Q: What surface does this minibinder cover on its target, a DUF59 domain-containing protein from Pseudomonadota?

Target: MAVKITIADDDVALDTGGIAVDAPLREKAIHALRNVYDPELPINIYDLGLIYGLEIDEAAAKAHITMTLTAPNCPVAEELPRQAQAAVAAATGFATTLKLTFDPPWNKNDLTLDVKLALGLL

Starting binder: QRRERFRRILRRFIRYWRRRDPDYANALEAFLNGHAHHHHGHVSDRAVRRAMRALRRLRDILADQ

Folding the sequences together gives this model.
Amino acid sequence: MAVKITIADDDVALDTGGIAVDAPLREKAIHALRNVYDPELPINIYDLGLIYGLEIDEAAAKAHITMTLTAPNCPVAEELPRQAQAAVAAATGFATTLKLTFDPPWNKNDLTLDVKLALGLL
Amino acid sequence: QRRERFRRILRRFIRYWRRRDPDYANALEAFLNGHAHHHHGHVSDRAVRRAMRALRRLRDILADQ
Repeated sequence: MAVKITIADDDVALDTGGIAVDAPLREKAIHALRNVYDPELPINIYDLGLIYGLEIDEAAAKAHITMTLTAPNCPVAEELPRQAQAAVAAATGFATTLKLTFDPPWNKNDLTLDVKLALGLL
Repeated sequence: QRRERFRRILRRFIRYWRRRDPDYANALEAFLNGHAHHHHGHVSDRAVRRAMRALRRLRDILADQ
């Protein structure tokens, strides 16, 4: 298996290395989102397919996240939007806004290919 | 094979949660081992319900594509 999916600490991230200081801001933001986890499934929110949009406007020094949750009425998931917003703000240094949406609702087919392979969904 | 994959993934869940939410990790571990009645960890009813929900979600994810 050439790719290991982040499910546990020892196999935590698809990109288990650090991120270069001079990496593009979008890559830094995605790396940061891969460190924010679903409260029940230890799969990060980016690979879980919760991020519907990530816009980095370097000229305006702004970032915007569009995301969903796996279930709209799960109280333990209330922290995920704040965590995602904080992660991108810290990674980019930009003021970051976030829109939470359930249209479309999350679907397990939104998982990344690598996650599907690691979980045996393919 | 499907049972082995489920258990392998669950062990990884437990390692991840052990440092972050020990009550929840203990609940997941109890389900993995089938011997929760001898567990001396402090496992709340909330952690048990959370674990049951997560296990159902994982099983559903693994059942069909």

A: It covers a target loop running from Asp38 to Pro42, which mixes acidic and nonpolar side chains, and a leucine-rich stretch at the C-terminus, around Leu119 to Leu121. The binder reaches both mainly with its first and third helices. All structures and changes in binding described here come from computation, with none measured.

Q: In the binder's third helix, Arg53 forms a salt bridge with the target's Glu40. What does R53L do?

A: Predicted affinity falls sharply, and the binder has no reliable placement. Leucine cannot pair with a carboxylate, so the lost charge is the likely cause.

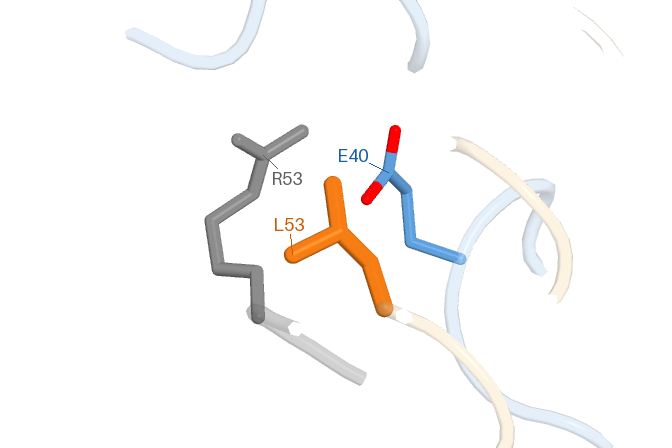
R53L beside Glu40, with the old side chain gray, the new one orange and target residues blue. The close-ups each come from a single predicted structure, whose polar contacts are dashed; the discussion ignores those that don't recur across predictions.

Q: What about R53Y at that salt bridge, together with R19Y at a first-helix position with no steady target contact?

A: This candidate ranks far lower than the start, and its docking is uncertain. Losing the bridge again is a plausible reason, though Tyr19 may contribute.

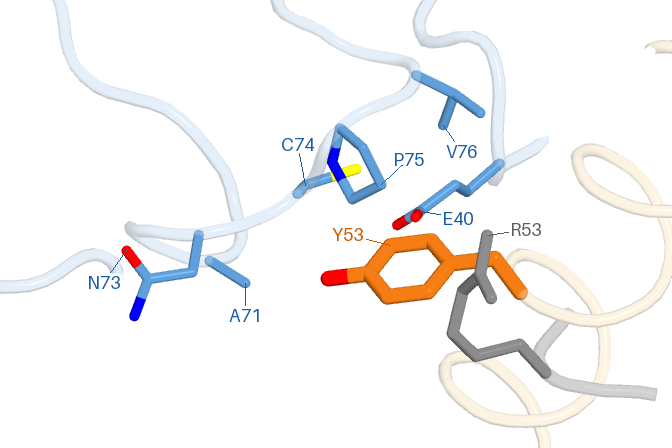
R53Y with the target's Glu40, Pro75 and Val76.

Q: The binder's Ile9, in the first helix, rests against the target's Ile7 and Leu119. Its Asp60, in the third, hydrogen-bonds through the backbone to Lys108. How do I9R and D60N fare?

A: Together they are expected to hurt, and no dependable arrangement emerges. A charge among nonpolar neighbours could be costly, but the effects cannot be separated.

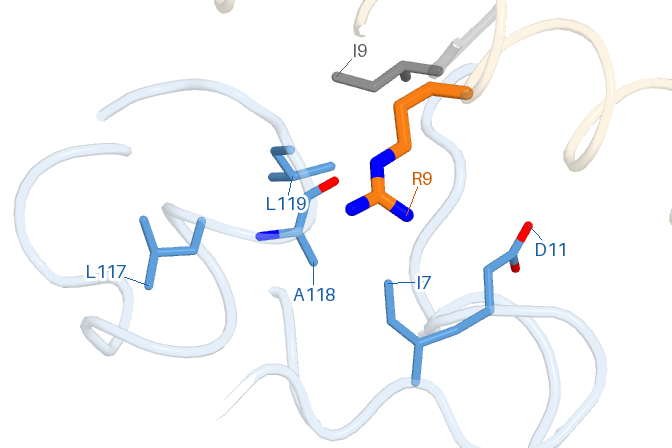
I9R near the target's Ile7 and Leu119.

Q: Tyr24, in the binder's second helix, lies against Glu40 and hydrogen-bonds to its backbone. What happens with Y24H?

A: The modelled interface improves, making this the current lead. His24 keeps the hydrogen bond without the packing. The binder's Trp17 now also reaches Leu41 and Pro42, and Arg53 settles against Glu40, while Arg5 stops leaning on Gly120. The smaller ring may let its neighbours fit the loop more closely.

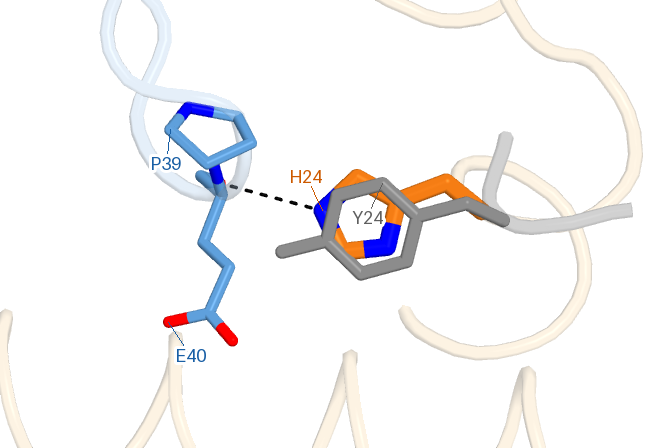
Y24H beside the target's Pro39 and Glu40.

Q: In this lead, the binder's Arg5 hydrogen-bonds to the Gly120 backbone. Arg50, in the third helix, bonds to the Pro39 backbone and touches Glu40. Ile61, further along, meets Trp106 and makes a backbone bond to Lys108. What of R5M, R50I and I61V?

A: They are predicted to destabilize the complex severely, leaving its geometry unresolved. Removing hydrogen-bond donors and shortening a nonpolar side chain could each matter.

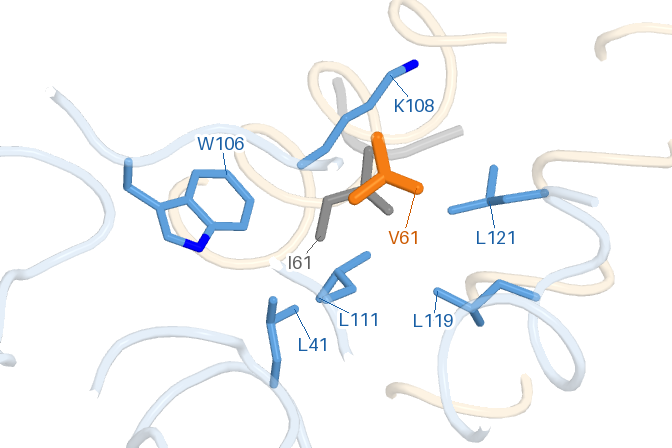
I61V laid onto the earlier design's pose, near the target's Trp106, Lys108 and Leu121.

Q: Suppose that same Ile61 takes I61L, while Phe13, a first-helix residue against the target's Leu41 and Pro42, takes F13W?

A: Predicted affinity rises, and both substitutions enter the current lead. Trp13 keeps those contacts and adds a hydrogen bond to the Leu119 backbone, while Leu61 lies against Lys108 and Leu121. The binder's Arg12 gains a bond to the Leu117 backbone, Arg5 switches from Gly120 to Leu121, Ile9 moves from Leu119 to Gly120, and His24 loses its bond to Glu40. Tryptophan's ring NH, which phenylalanine lacks, may help tie down the target's C-terminus, but neither substitution is tested alone.

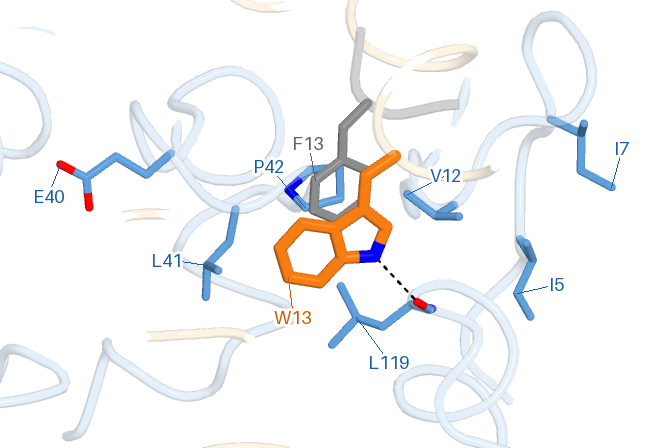
F13W among the target's Leu41, Pro42 and Leu119.

Q: The binder's Ile9 now contacts Gly120 and Leu121, and His24 only grazes Pro39 and Glu40. What follows from I9T with H24Y?

A: The modelled interface deteriorates badly. Thr9 touches Gly120 and bonds to its backbone, and Tyr24 regains its original Glu40 contacts. However, the binder shifts, losing the bonds from Arg5 and Arg12 and the contact between Trp17 and Leu41. The new hydrogen bonds apparently do not make up for that displacement.

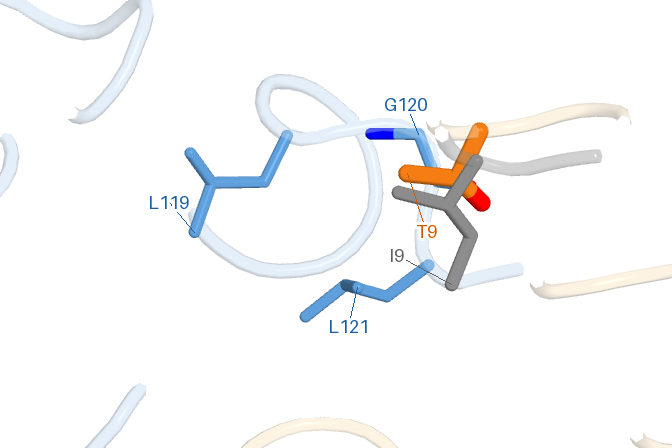
I9T beside the target's Leu119, Gly120 and Leu121.

Q: The binder's Arg53 bridges to Glu40 and touches Pro75, and neighbouring Ala54 sits against Glu40. How does R53H with A54N compare?

A: It ranks far below the current lead, with no trustworthy binding mode. Histidine is shorter and mostly uncharged, and asparagine may crowd a space that suits alanine.

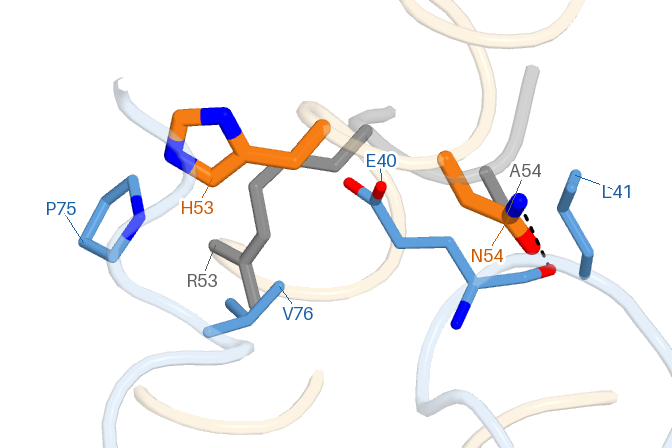
R53H and A54N near the target's Glu40, Leu41 and Pro75.

Q: Arg57, in the binder's third helix, forms salt bridges with Asp38 and Glu40, touches Leu41 and hydrogen-bonds to Thr70. Arg50 bonds to the Pro39 backbone, and first-helix Arg15 has no steady partner. What about R15G, R50Q and R57E?

A: Predicted affinity falls steeply, and the binder's position becomes unclear. Glu57 would face acidic residues, making repulsion a likely factor. Glycine could also weaken the helix, and Gln50 removes another positive charge.

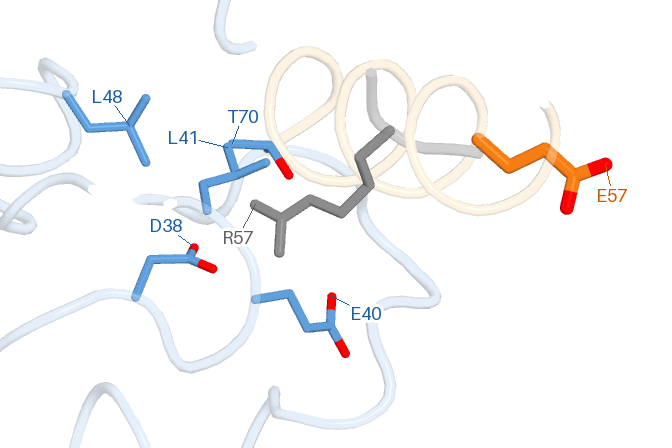
R57E laid onto the earlier design's pose, by the target's Asp38, Glu40 and Thr70.

Q: And R50Y alone, replacing that arginine bonded to the Pro39 backbone?

A: It is expected to hurt greatly. Tyr50 touches Pro39 and Val76 and bonds to the Val76 backbone instead. The binder's Arg53 trades Pro75 for Val76 and Gln65 gains a bond to Leu121, but Trp17 loses its packing and hydrogen bond with Glu40. The ring seems to draw the binder toward Val76 at the expense of the acidic loop.

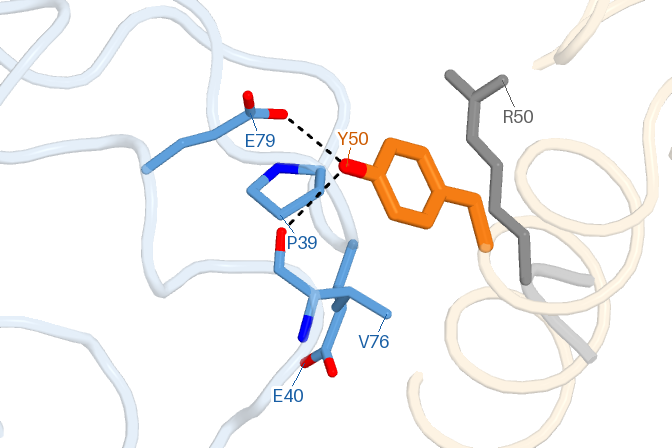
R50Y with the target's Pro39, Glu40 and Val76.

Q: In the binder's first helix, Arg12 bonds to the backbones of Leu117 and Ala118 and lies against Gly120. Ala63, in its tail, makes a backbone bond to Lys108. What do R12N and A63Q do?

A: The candidate ranks lower. Asn12 has no lasting contact, Gln63 merely brushes Lys108, and Arg53 leaves Pro75. Asparagine is probably too short to reach arginine's partners, though the tail change may share the blame.

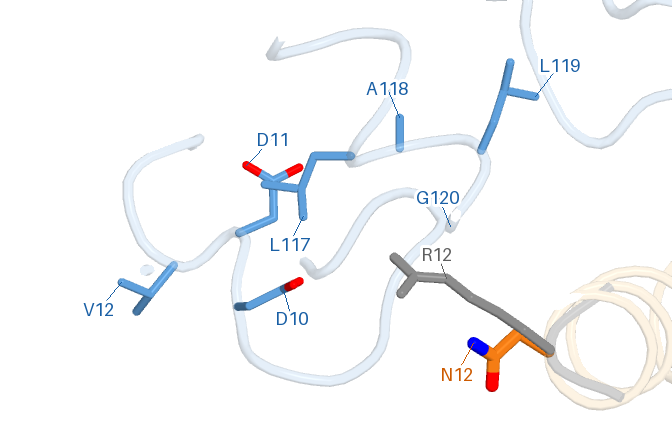
R12N near the target's Leu117, Ala118 and Gly120.

Q: Consider I9V, H24F and A47V. The binder's Ile9 touches Gly120 and Leu121, His24 skims Pro39 and Glu40, and third-helix Ala47 has no steady contact. What results?

A: The set is predicted to stabilize the complex and becomes the current lead. Val9 keeps Gly120, Phe24 rests against Glu40, and Val47 still has no partner. Arg50 gains contact with Glu40, while Tyr16 loses the target's Tyr37 and Trp17 loses Leu41 and Pro42. Phenylalanine may cover the glutamate's carbon chain without imposing tyrosine's hydrogen bond, but these mixed changes do not clearly explain the gain.

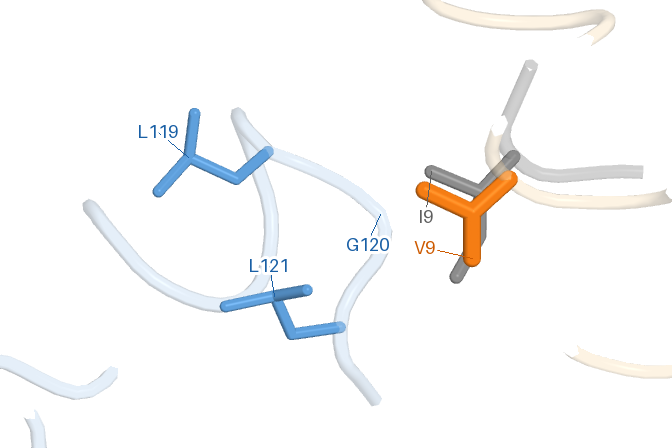
I9V beside the target's Leu119, Gly120 and Leu121.

Q: Met52, in the binder's third helix, makes no steady target contact. Does M52R matter?

A: Predicted affinity is essentially unchanged, so the current lead keeps methionine. Arg52 finds no partner either, suggesting that added positive charge does little away from the acidic residues.

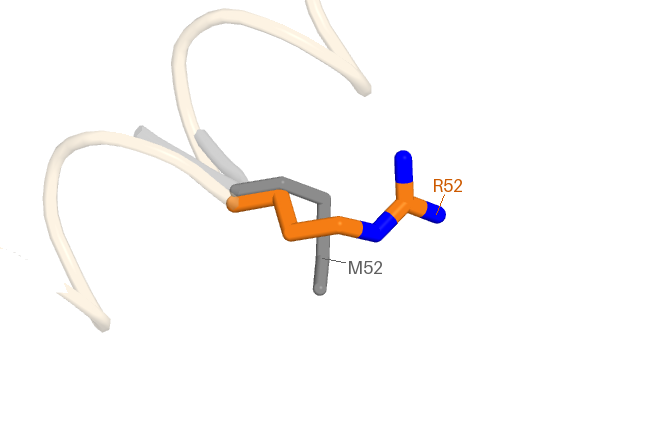
M52R, with no target residue close enough to be drawn.

Q: The binder's Trp17, in the first helix, covers Pro39 and Glu40 and bonds to the Glu40 backbone. Arg53 still meets Glu40 and Pro75, and Ala54 meets Glu40. What about W17N, R53L and A54L?

A: The modelled interface deteriorates drastically, with no convincing fit. R53L is already very costly alone in the starting design, so this says little about the other substitutions.

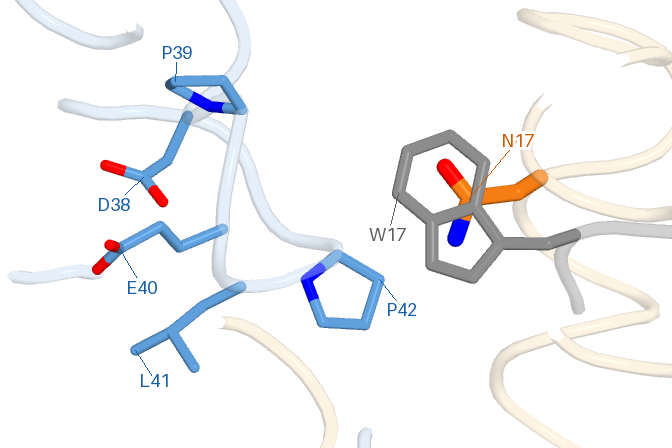
W17N beside the target's Pro39, Glu40 and Leu41.

Q: At those same tryptophan and arginine positions, how do W17L and R53K fare?

A: They rank much lower, and the complex cannot be modelled with confidence. Lysine keeps the charge but lacks arginine's broad hydrogen-bonding group, while leucine lacks tryptophan's ring and NH. Either loss could be responsible.

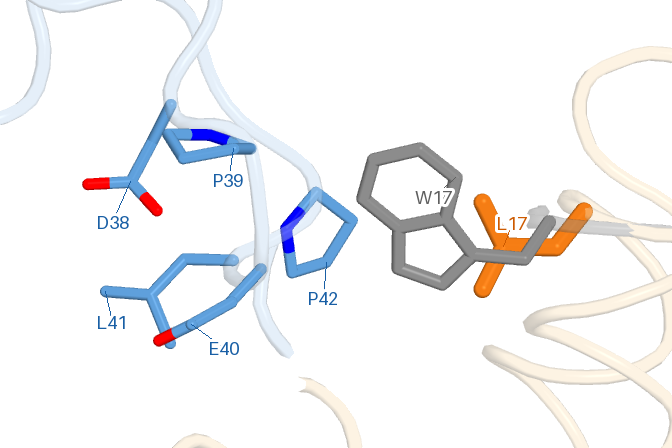
W17L laid onto the earlier design's pose, by the target's Pro39 and Glu40.

Q: What if that Trp17 takes W17Y, alongside L58W in the third helix and Q65F in the tail, where both old residues only graze the target's Leu121?

A: This is expected to hurt badly, and the binding geometry is again in doubt. Tyrosine may not reproduce tryptophan's bond to Glu40, or the added bulk near Leu121 may not fit.

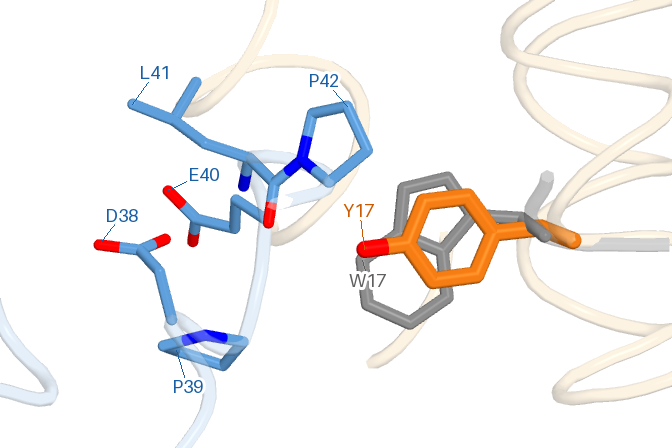
W17Y laid onto the earlier design's pose, by the target's Pro39 and Glu40.

Q: The binder's Val9 touches Gly120, and Ala54 touches Glu40. What happens with V9S and A54H?

A: Predicted affinity drops heavily, without a credible placement. Serine offers little nonpolar surface, and histidine may be too large beside Glu40, but neither effect is isolated.

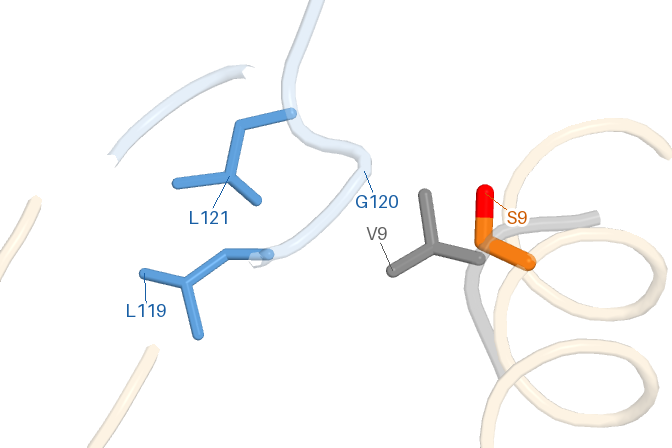
V9S laid onto the earlier design's pose, near the target's Leu119, Gly120 and Leu121.

Q: Which design ranks highest overall?

A: The one carrying I9V, F13W, Y24F, A47V and I61L relative to the start. It ranks far higher than the starting binder, and its interface is predicted with confidence.

Final binder: QRRERFRRVLRRWIRYWRRRDPDFANALEAFLNGHAHHHHGHVSDRVVRRAMRALRRLRDLLADQ

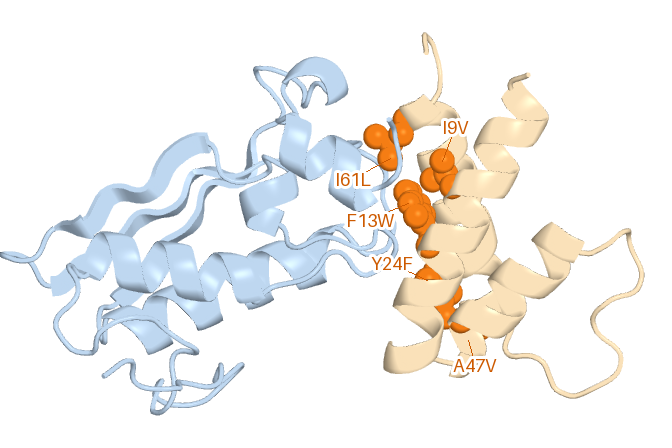
The whole final complex, with the target pale blue, the binder pale orange and side chains that differ from the start as orange spheres.

Q: What does this target want from a binder?

A: The predictions favor surrounding the target's Glu40 and its loop. The binder's Arg53 and Arg57 supply salt bridges, Arg50 and Trp17 bond to the loop's backbone, and Phe24 and a small Ala54 fit against the glutamate. The clearest evidence is for arginine at 50 and 53, where single substitutions are very costly.

Toward the target's C-terminus, they favor Trp13 spanning Leu41, Pro42 and Leu119, long hydrogen-bond donors at binder positions 5 and 12, a nonpolar valine or isoleucine at 9, and Leu61 against Trp106, Lys108 and Leu121.

They disfavor removing or reversing the positive charges facing the acidic loop. Replacing Trp17, enlarging Ala54 and making position 9 polar also look risky, although those changes appear only in combination with others.